# Reading a minibinder interface, substitution by substitution

A glycine sits just past three consecutive glutamates in our target, a copper-binding protein from Gemmatimonadota. With no side chain, it leaves its backbone exposed in a loop that continues through a tyrosine and a proline.

Target sequence: MKTTRLKVSGMTCGHCVSTVEKSLRNQRGVRNATVHLESGAAEVEYDESAVAPEQLIAAVEEEGYPATFDGPGA

Starting binder, 78 residues: SSFFNHPRIKFKSKEPAIRALKNKIDILEEHPGEEEVVERAREILEIVQGITEEEFQRIKEPIQDFMPVVQEARARHQ

Co-folded model of the target and the binder:
């Protein structure tokens, strides 16, 4: 298990947060995802042998929200 | 890391594609030197906004292939 933090752009409401959280949690190998609207941060706990971190970015971007790696998770 | 080939972005419908283009345009407008990419993104956005969902499903692959160009432009300014 690893944790990573994503910077997610374009989230303006609670519905956007729920959409991003669900898209991440639906990825195979993701144990948990928490999105913070105020900072635009997503903290993702995942199995690095089951999912590549780039797939986490793609999942968020497929919902229309640009995302980049912001660093290792807290 | 960001050095590997990024997974291809696959939009399920036109709405997230429109949202992605609008958000990427907003980001890139802050960066001088990316005016050509922004203009192309606006052209694609206008196309996607003007077509039906069924038409979008038939042409979405070229639209998805443009997204790495936008991602690369953003990466130049990080």
């Amino acid at each position: 298990m690893k944790t990573t933090r994503l910077k997610v752009s374009g989230m303006t409401c609670g519905h956007c947060v729920s959409t991003v959280e669900k898209s991440l949690r639906n990825q195979r190998g993701v144990r948990n995802a928490t999105v913070h609207l105020e900072s635009g941060a997503a903290e993702v706990e995942y199995d690095e042998s089951a999912v590549a971190p780039e797939q986490l970015i793609a999942a968020v971007e497929e919902e229309g929200y640009p995302a980049t790696f912001d660093g290792p998770g807290a | 890391s960001s050095f590997f080939n990024h997974p291809r972005i696959k939009f399920k419908s036109k709405e997230p594609a429109i949202r992605a283009l609008k958000n990427k345009i907003d980001i890139l407008e802050e960066h001088p030197g990316e005016e050509e990419v922004v203009e192309r993104a606006r052209e694609i956005l206008e196309i996607v906004q003007g077509i039906t969902e069924e038409e979008f499903q038939r042409i979405k692959e070229p639209i998805q292939d443009f997204m790495p160009v936008v991602q690369e432009a953003r990466a130049r300014h990080q």

Every structure and binding outcome here comes from computation, not from experiment. Each candidate is built from, and compared with, the best design so far, called the incumbent.

## 1. Phe11→His

Binder Phe11, in a loop, rests against target Glu62. Does the His variant show enhanced predicted affinity over the incumbent?

Result: No, greatly diminished. No reliable complex emerges, suggesting that a smaller, more polar ring cannot replace the phenyl group.

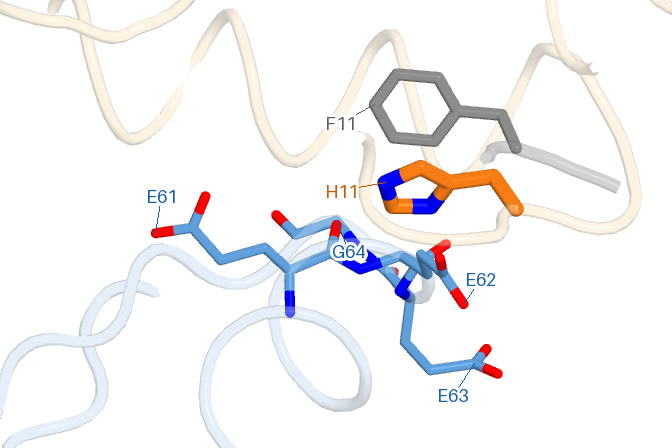
Phe11→His laid onto the earlier pose near target Glu61 to Gly64, with the old side chain gray, the new one orange and target residues blue. Here and below, any dashes link polar atoms that lie close in one sampled model; the text goes by what most predictions agree on, which may be fewer bonds.

## 2. His6→Leu

Binder loop residue His6 only grazes target Glu54. Would leucine tighten or loosen the modelled grip?

Result: Loosen it. Leu6 gains a hydrophobic contact with target Ile57, so the contacts alone do not explain the loss.

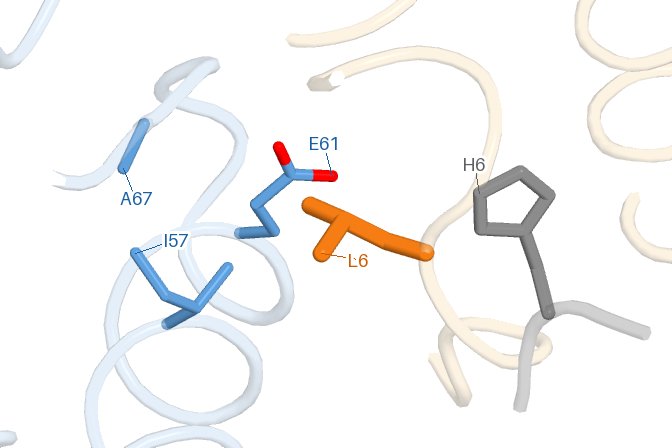
His6→Leu near target Ile57, Glu61 and Ala67, with the old binder laid onto the new pose.

## 3. Ser1→Tyr and Lys10→Glu

Both are binder loop positions: Ser1 has no lasting target contact, while Lys10 makes a backbone hydrogen bond with target Glu62. Does this pair improve predicted binding?

Result: No, it makes binding much worse, and the pose becomes uncertain. Glu10 may be repelled by the acidic target surface, but neither substitution is tested alone.

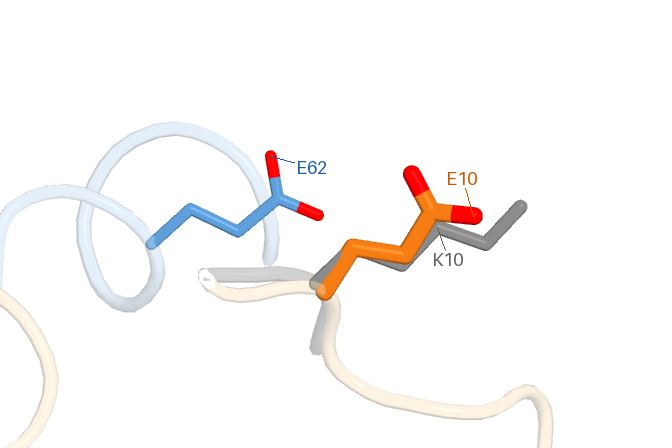
Lys10→Glu laid onto the earlier pose beside target Glu62.

## 4. Pro16→Phe

Pro16, in the binder's first helix, lies against target Glu63. Is the Phe variant predicted to bind more tightly than the incumbent?

Result: No; binding is far weaker, with no dependable pose. Proline's compact, rigid ring may both shape the helix and fit the target here.

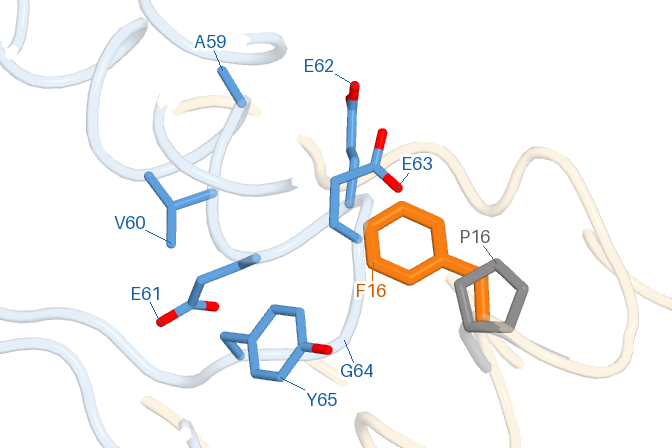
Pro16→Phe laid onto the earlier pose beside target Ala59 to Tyr65.

## 5. Arg8→Val

Binder loop residue Arg8 brushes target Glu62. Does the Val candidate show enhanced computed affinity?

Result: No, comparable. Val8 makes the same marginal contact, so arginine's charge apparently contributes little.

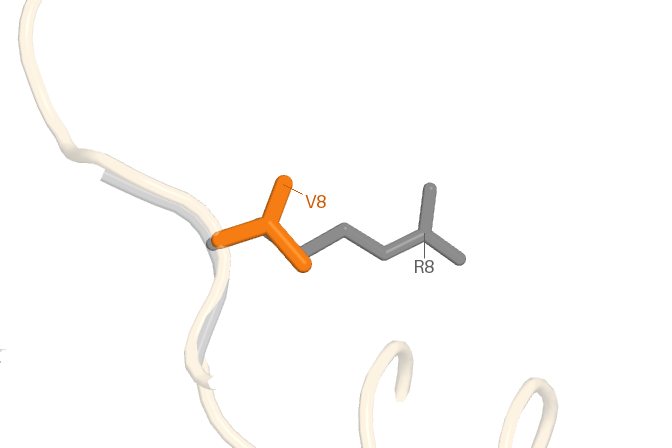
Arg8→Val, with no target residue close enough to draw.

## 6. Pro16→Ser

Binder Pro16, which contacts target Glu63, now becomes small and polar. Would this tighten or loosen the predicted grip?

Result: Loosen it greatly. The binder has no trustworthy placement. Since both large and small replacements lose, bulk alone seems not to be the problem.

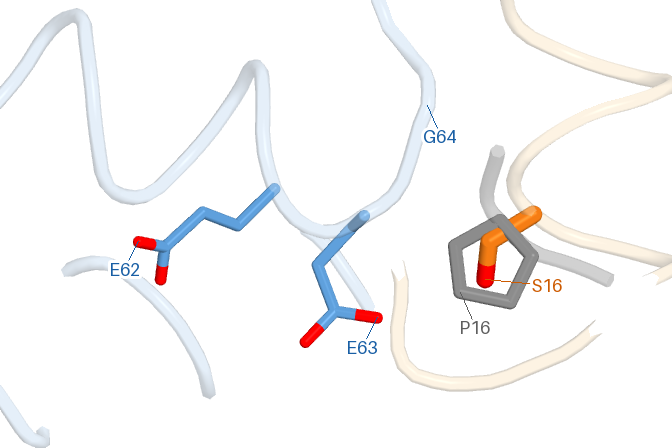
Pro16→Ser beside target Glu62, Glu63 and Gly64.

## 7. Phe11→Met

The binder's ring against target Glu62 gives way to a flexible, nonpolar chain. Does this improve modelled binding?

Result: No, it makes binding much worse, leaving the pose unresolved. Together with histidine, this suggests that the position needs phenylalanine's shape as well as its hydrophobicity.

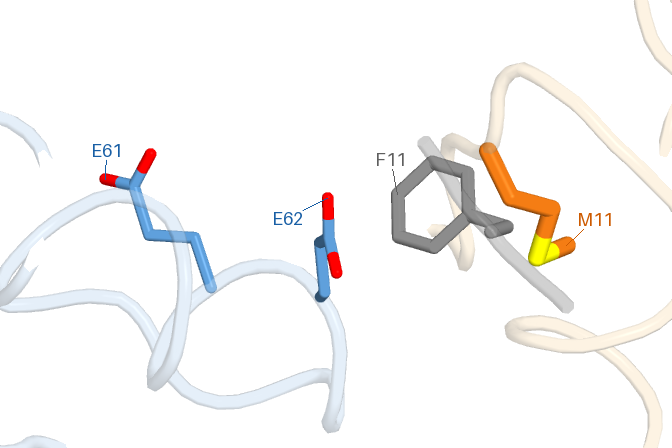
Phe11→Met beside target Glu61 and Glu62.

## 8. Gln78→Ser

The binder's last residue, Gln78, just reaches target Thr68. Is the Ser variant expected to bind more tightly?

Result: No, binding is essentially unchanged. Ser78 has no persistent contact, and binder Gln71 loses its hydrogen bond to target Glu61. Neither interaction appears essential.

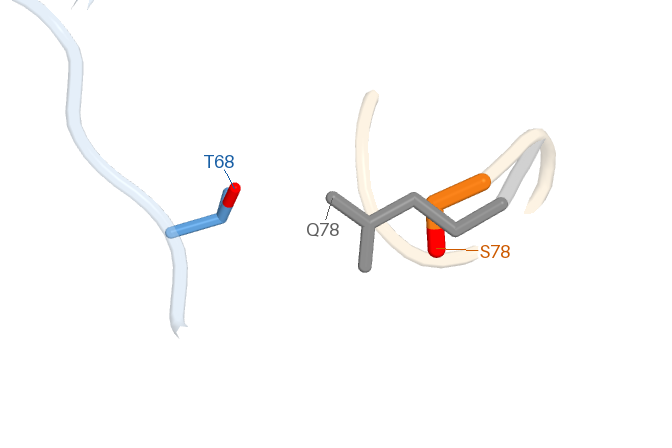
Gln78→Ser near target Thr68.

## 9. Asn23→Thr

Asn23, in the binder's first helix, hydrogen-bonds to the backbone of target Gly64 and leans on Pro66. Does the Thr candidate show enhanced predicted affinity?

Result: No, sharply diminished, with no credible pose. The shorter, branched threonine probably cannot reach the backbone as asparagine's amide does.

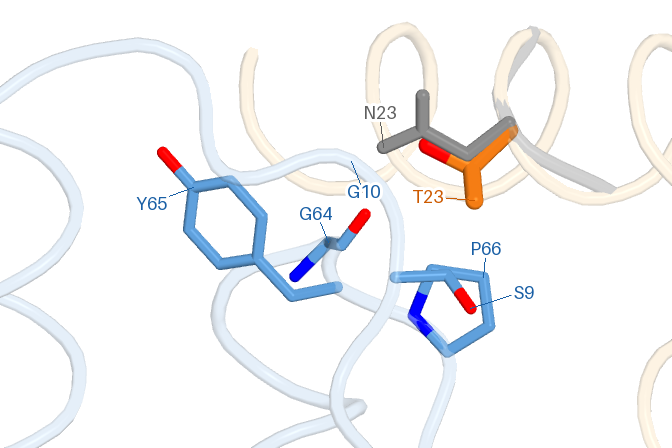
Asn23→Thr laid onto the earlier pose near target Ser9, Gly10, Gly64, Tyr65 and Pro66.

## 10. Ile9→Thr

Binder loop residue Ile9 nestles against Ala58, Glu61 and Glu62 on a target helix. Would threonine tighten or loosen the computed grip?

Result: Loosen it greatly. No well-defined complex remains. Threonine keeps the branching but offers less nonpolar surface, likely too little to cover the alanine and the glutamates' carbon chains.

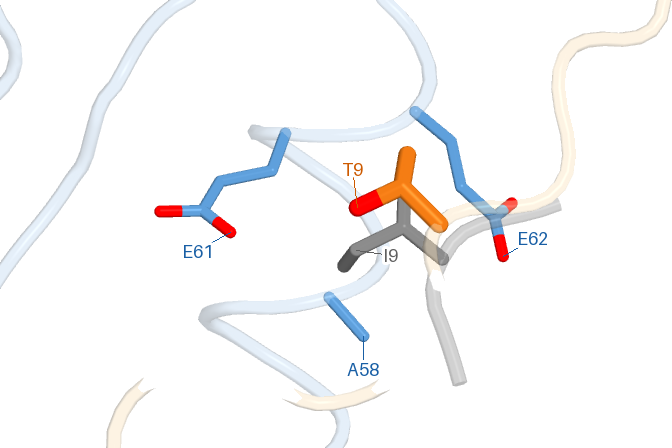
Ile9→Thr beside target Ala58, Glu61 and Glu62.

## 11. Phe4→Tyr and Ala20→Leu

Binder loop residue Phe4 has no regular target contact. Ala20, in the first helix, sits against target Gly64, and their backbones share a hydrogen bond. Does this pair improve predicted binding?

Result: Yes, and both are carried forward. Leu20 keeps that bond and spreads across target Glu61, Gly64, Tyr65 and Pro66. Tyr4 meets target Glu54, while binder Pro7 loses target Ala58. Leucine plausibly fills space beside the glycine, though the two substitutions cannot be credited separately.

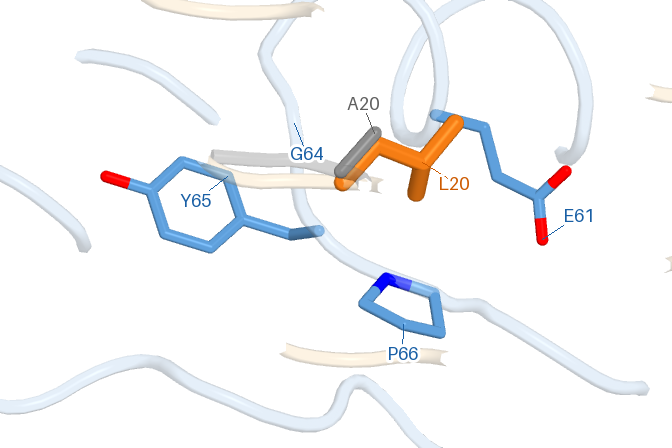
Ala20→Leu beside target Glu61, Gly64, Tyr65 and Pro66.

## 12. Gln71→Glu

In the incumbent, Gln71 of the binder's third helix only skims target Glu61. Is the Glu variant predicted to bind more tightly?

Result: Yes, and it becomes the incumbent. The contacts do not explain why. Glu71 brings a like charge near target Glu61, and binder Tyr4, Pro7 and Gln78 lose contact with target Glu54, Gln55 and Thr68, respectively.

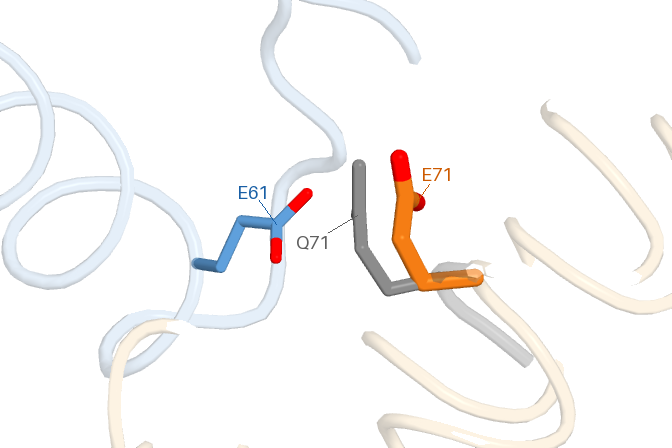
Gln71→Glu near target Glu61.

## 13. Lys24→Tyr

Lys24, in the binder's first helix, forms a salt bridge with target Glu61 and touches Pro66. Does the Tyr candidate show enhanced modelled affinity?

Result: Yes, enhanced, and it is carried forward. Tyr24 hydrogen-bonds to Glu61 and lies against both Glu61 and Pro66, so broader packing may outweigh the lost salt bridge. Binder Pro7 regains target Gln55, and binder Arg74 hydrogen-bonds to target Ser9 while approaching the like-charged target Lys7.

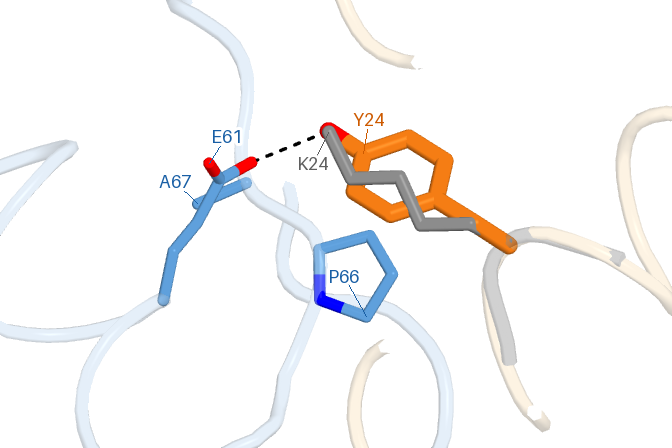
Lys24→Tyr beside target Glu61, Pro66 and Ala67.

## 14. His6→Glu and Pro16→Ser

Binder His6 lightly touches target Glu54, and binder Pro16 rests on target Glu63. Would this pair tighten or loosen the predicted grip?

Result: Loosen it. Glu6 makes no lasting contact, while Ser16 still meets Glu63. The loss agrees with candidate 6, but either substitution could contribute.

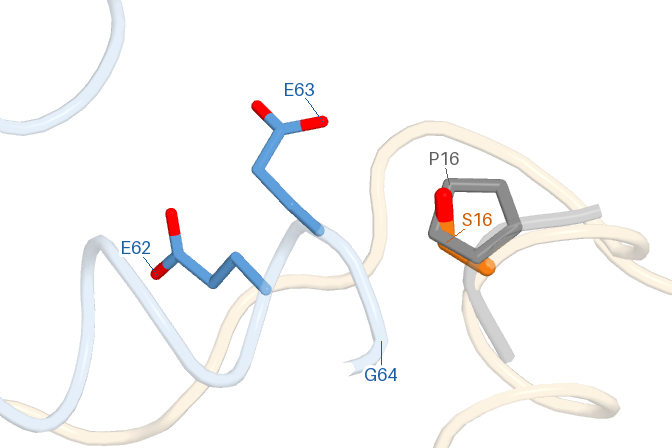
Pro16→Ser near target Glu62, Glu63 and Gly64.

## 15. Pro16→Thr

Threonine now takes binder Pro16's place against target Glu63. Does this improve computed binding?

Result: No, it makes binding worse. Thr16 keeps the contact, which suggests that proline supplies something more, perhaps backbone rigidity.

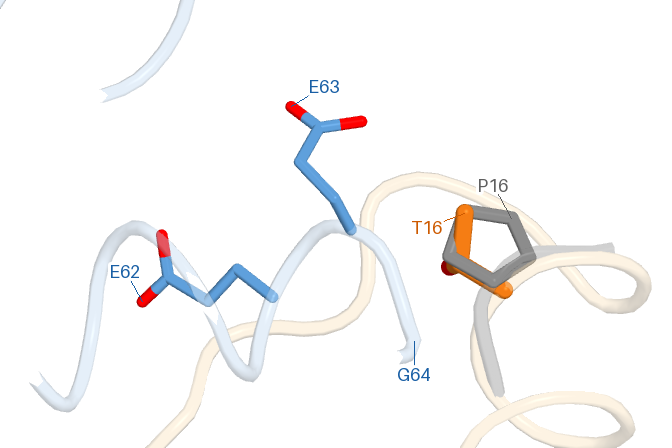
Pro16→Thr beside target Glu62, Glu63 and Gly64.

## 16. Pro7→Ala

Binder loop residue Pro7 lies along target Glu54, Gln55 and Ala58. Is the Ala variant expected to bind more tightly?

Result: No, binding is about the same, so the incumbent stays. Ala7 keeps Glu54 and Gln55, and the lost Ala58 contact seems dispensable.

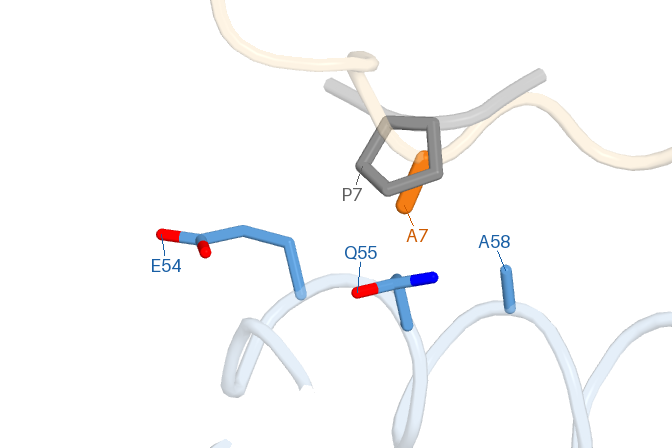
Pro7→Ala beside target Glu54, Gln55 and Ala58.

## 17. Arg19→Phe

Arg19, in the binder's first helix, hydrogen-bonds to target Tyr65 and the Glu63 backbone, and presses against Gly64 and Tyr65. Does the Phe candidate show enhanced predicted affinity?

Result: No, diminished. Phe19 retains the packing but makes neither hydrogen bond, which probably accounts for the loss.

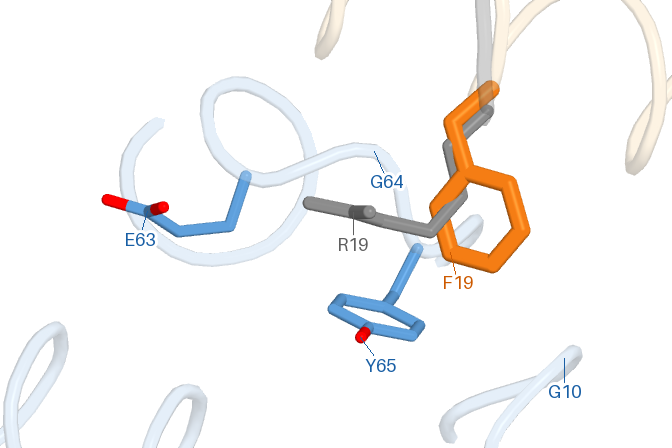
Arg19→Phe near target Gly10, Glu63, Gly64 and Tyr65.

## 18. Ile9→Leu and Arg19→Glu

Binder Ile9 now contacts target Glu61 and Glu62, while binder Arg19 bonds to target Tyr65 and the Glu63 backbone. Would these substitutions tighten or loosen the modelled grip?

Result: Loosen it greatly, leaving no convincing pose. Glu19 cannot donate arginine's hydrogen bonds and adds negative charge near an acidic patch. Leu9 may also fit poorly, and the effects cannot be separated.

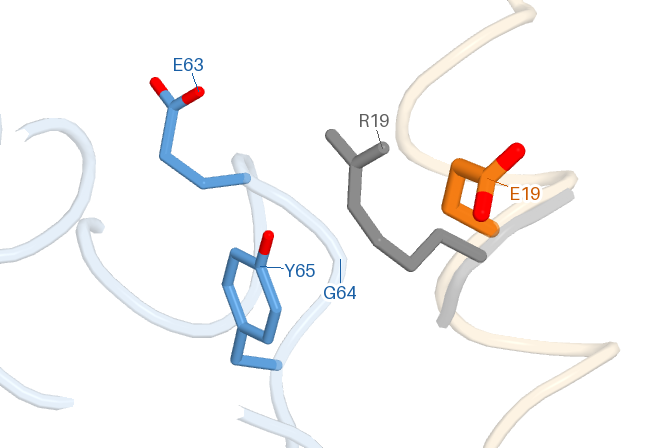
Arg19→Glu near target Glu63, Gly64 and Tyr65.

## The final design

Candidate 13 is the overall best, carrying Phe4→Tyr, Ala20→Leu, Lys24→Tyr and Gln71→Glu. Its interface is modelled with confidence, and its predicted binding is far better than the starting binder's.

Final sequence: SSFYNHPRIKFKSKEPAIRLLKNYIDILEEHPGEEEVVERAREILEIVQGITEEEFQRIKEPIQDFMPVVEEARARHQ

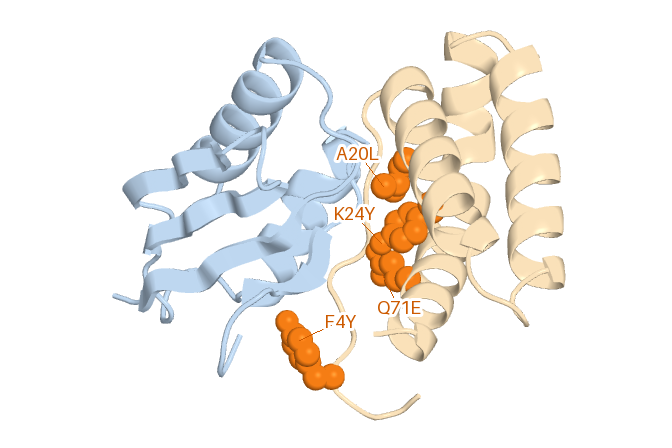
The final complex, with the target pale blue, the binder pale orange and side chains that differ from the start shown as orange spheres.

## What this target wants

The predictions favor a binder helix that covers the target's Gly64 to Pro66 loop and bonds to its exposed backbone. On the binder, that means hydrogen-bond donors with enough reach at Arg19 and Asn23, and a tyrosine at 24 spanning target Glu61 and Pro66. Leu20 packs broadly here, though it is tested only alongside Tyr4. Binder Ile27 also covers target Pro66 but is never varied.

Against target Glu61 to Glu63, the models prefer well-shaped nonpolar side chains: binder Ile9, Phe11 and Pro16. Every candidate that changes one of these fares worse. Binder positions 7, 8 and 78 tolerate the smaller residues tried.

The predictions argue against making those nonpolar residues polar, removing the donors at 19 and 23, or placing leucine at 6. Glutamate at binder 10 or 19 is suspect, although each is tested only in a pair. Charge alone is a poor guide, since the models favor both adding Glu71 beside target Glu61 and trading the Lys24 salt bridge for an aromatic ring.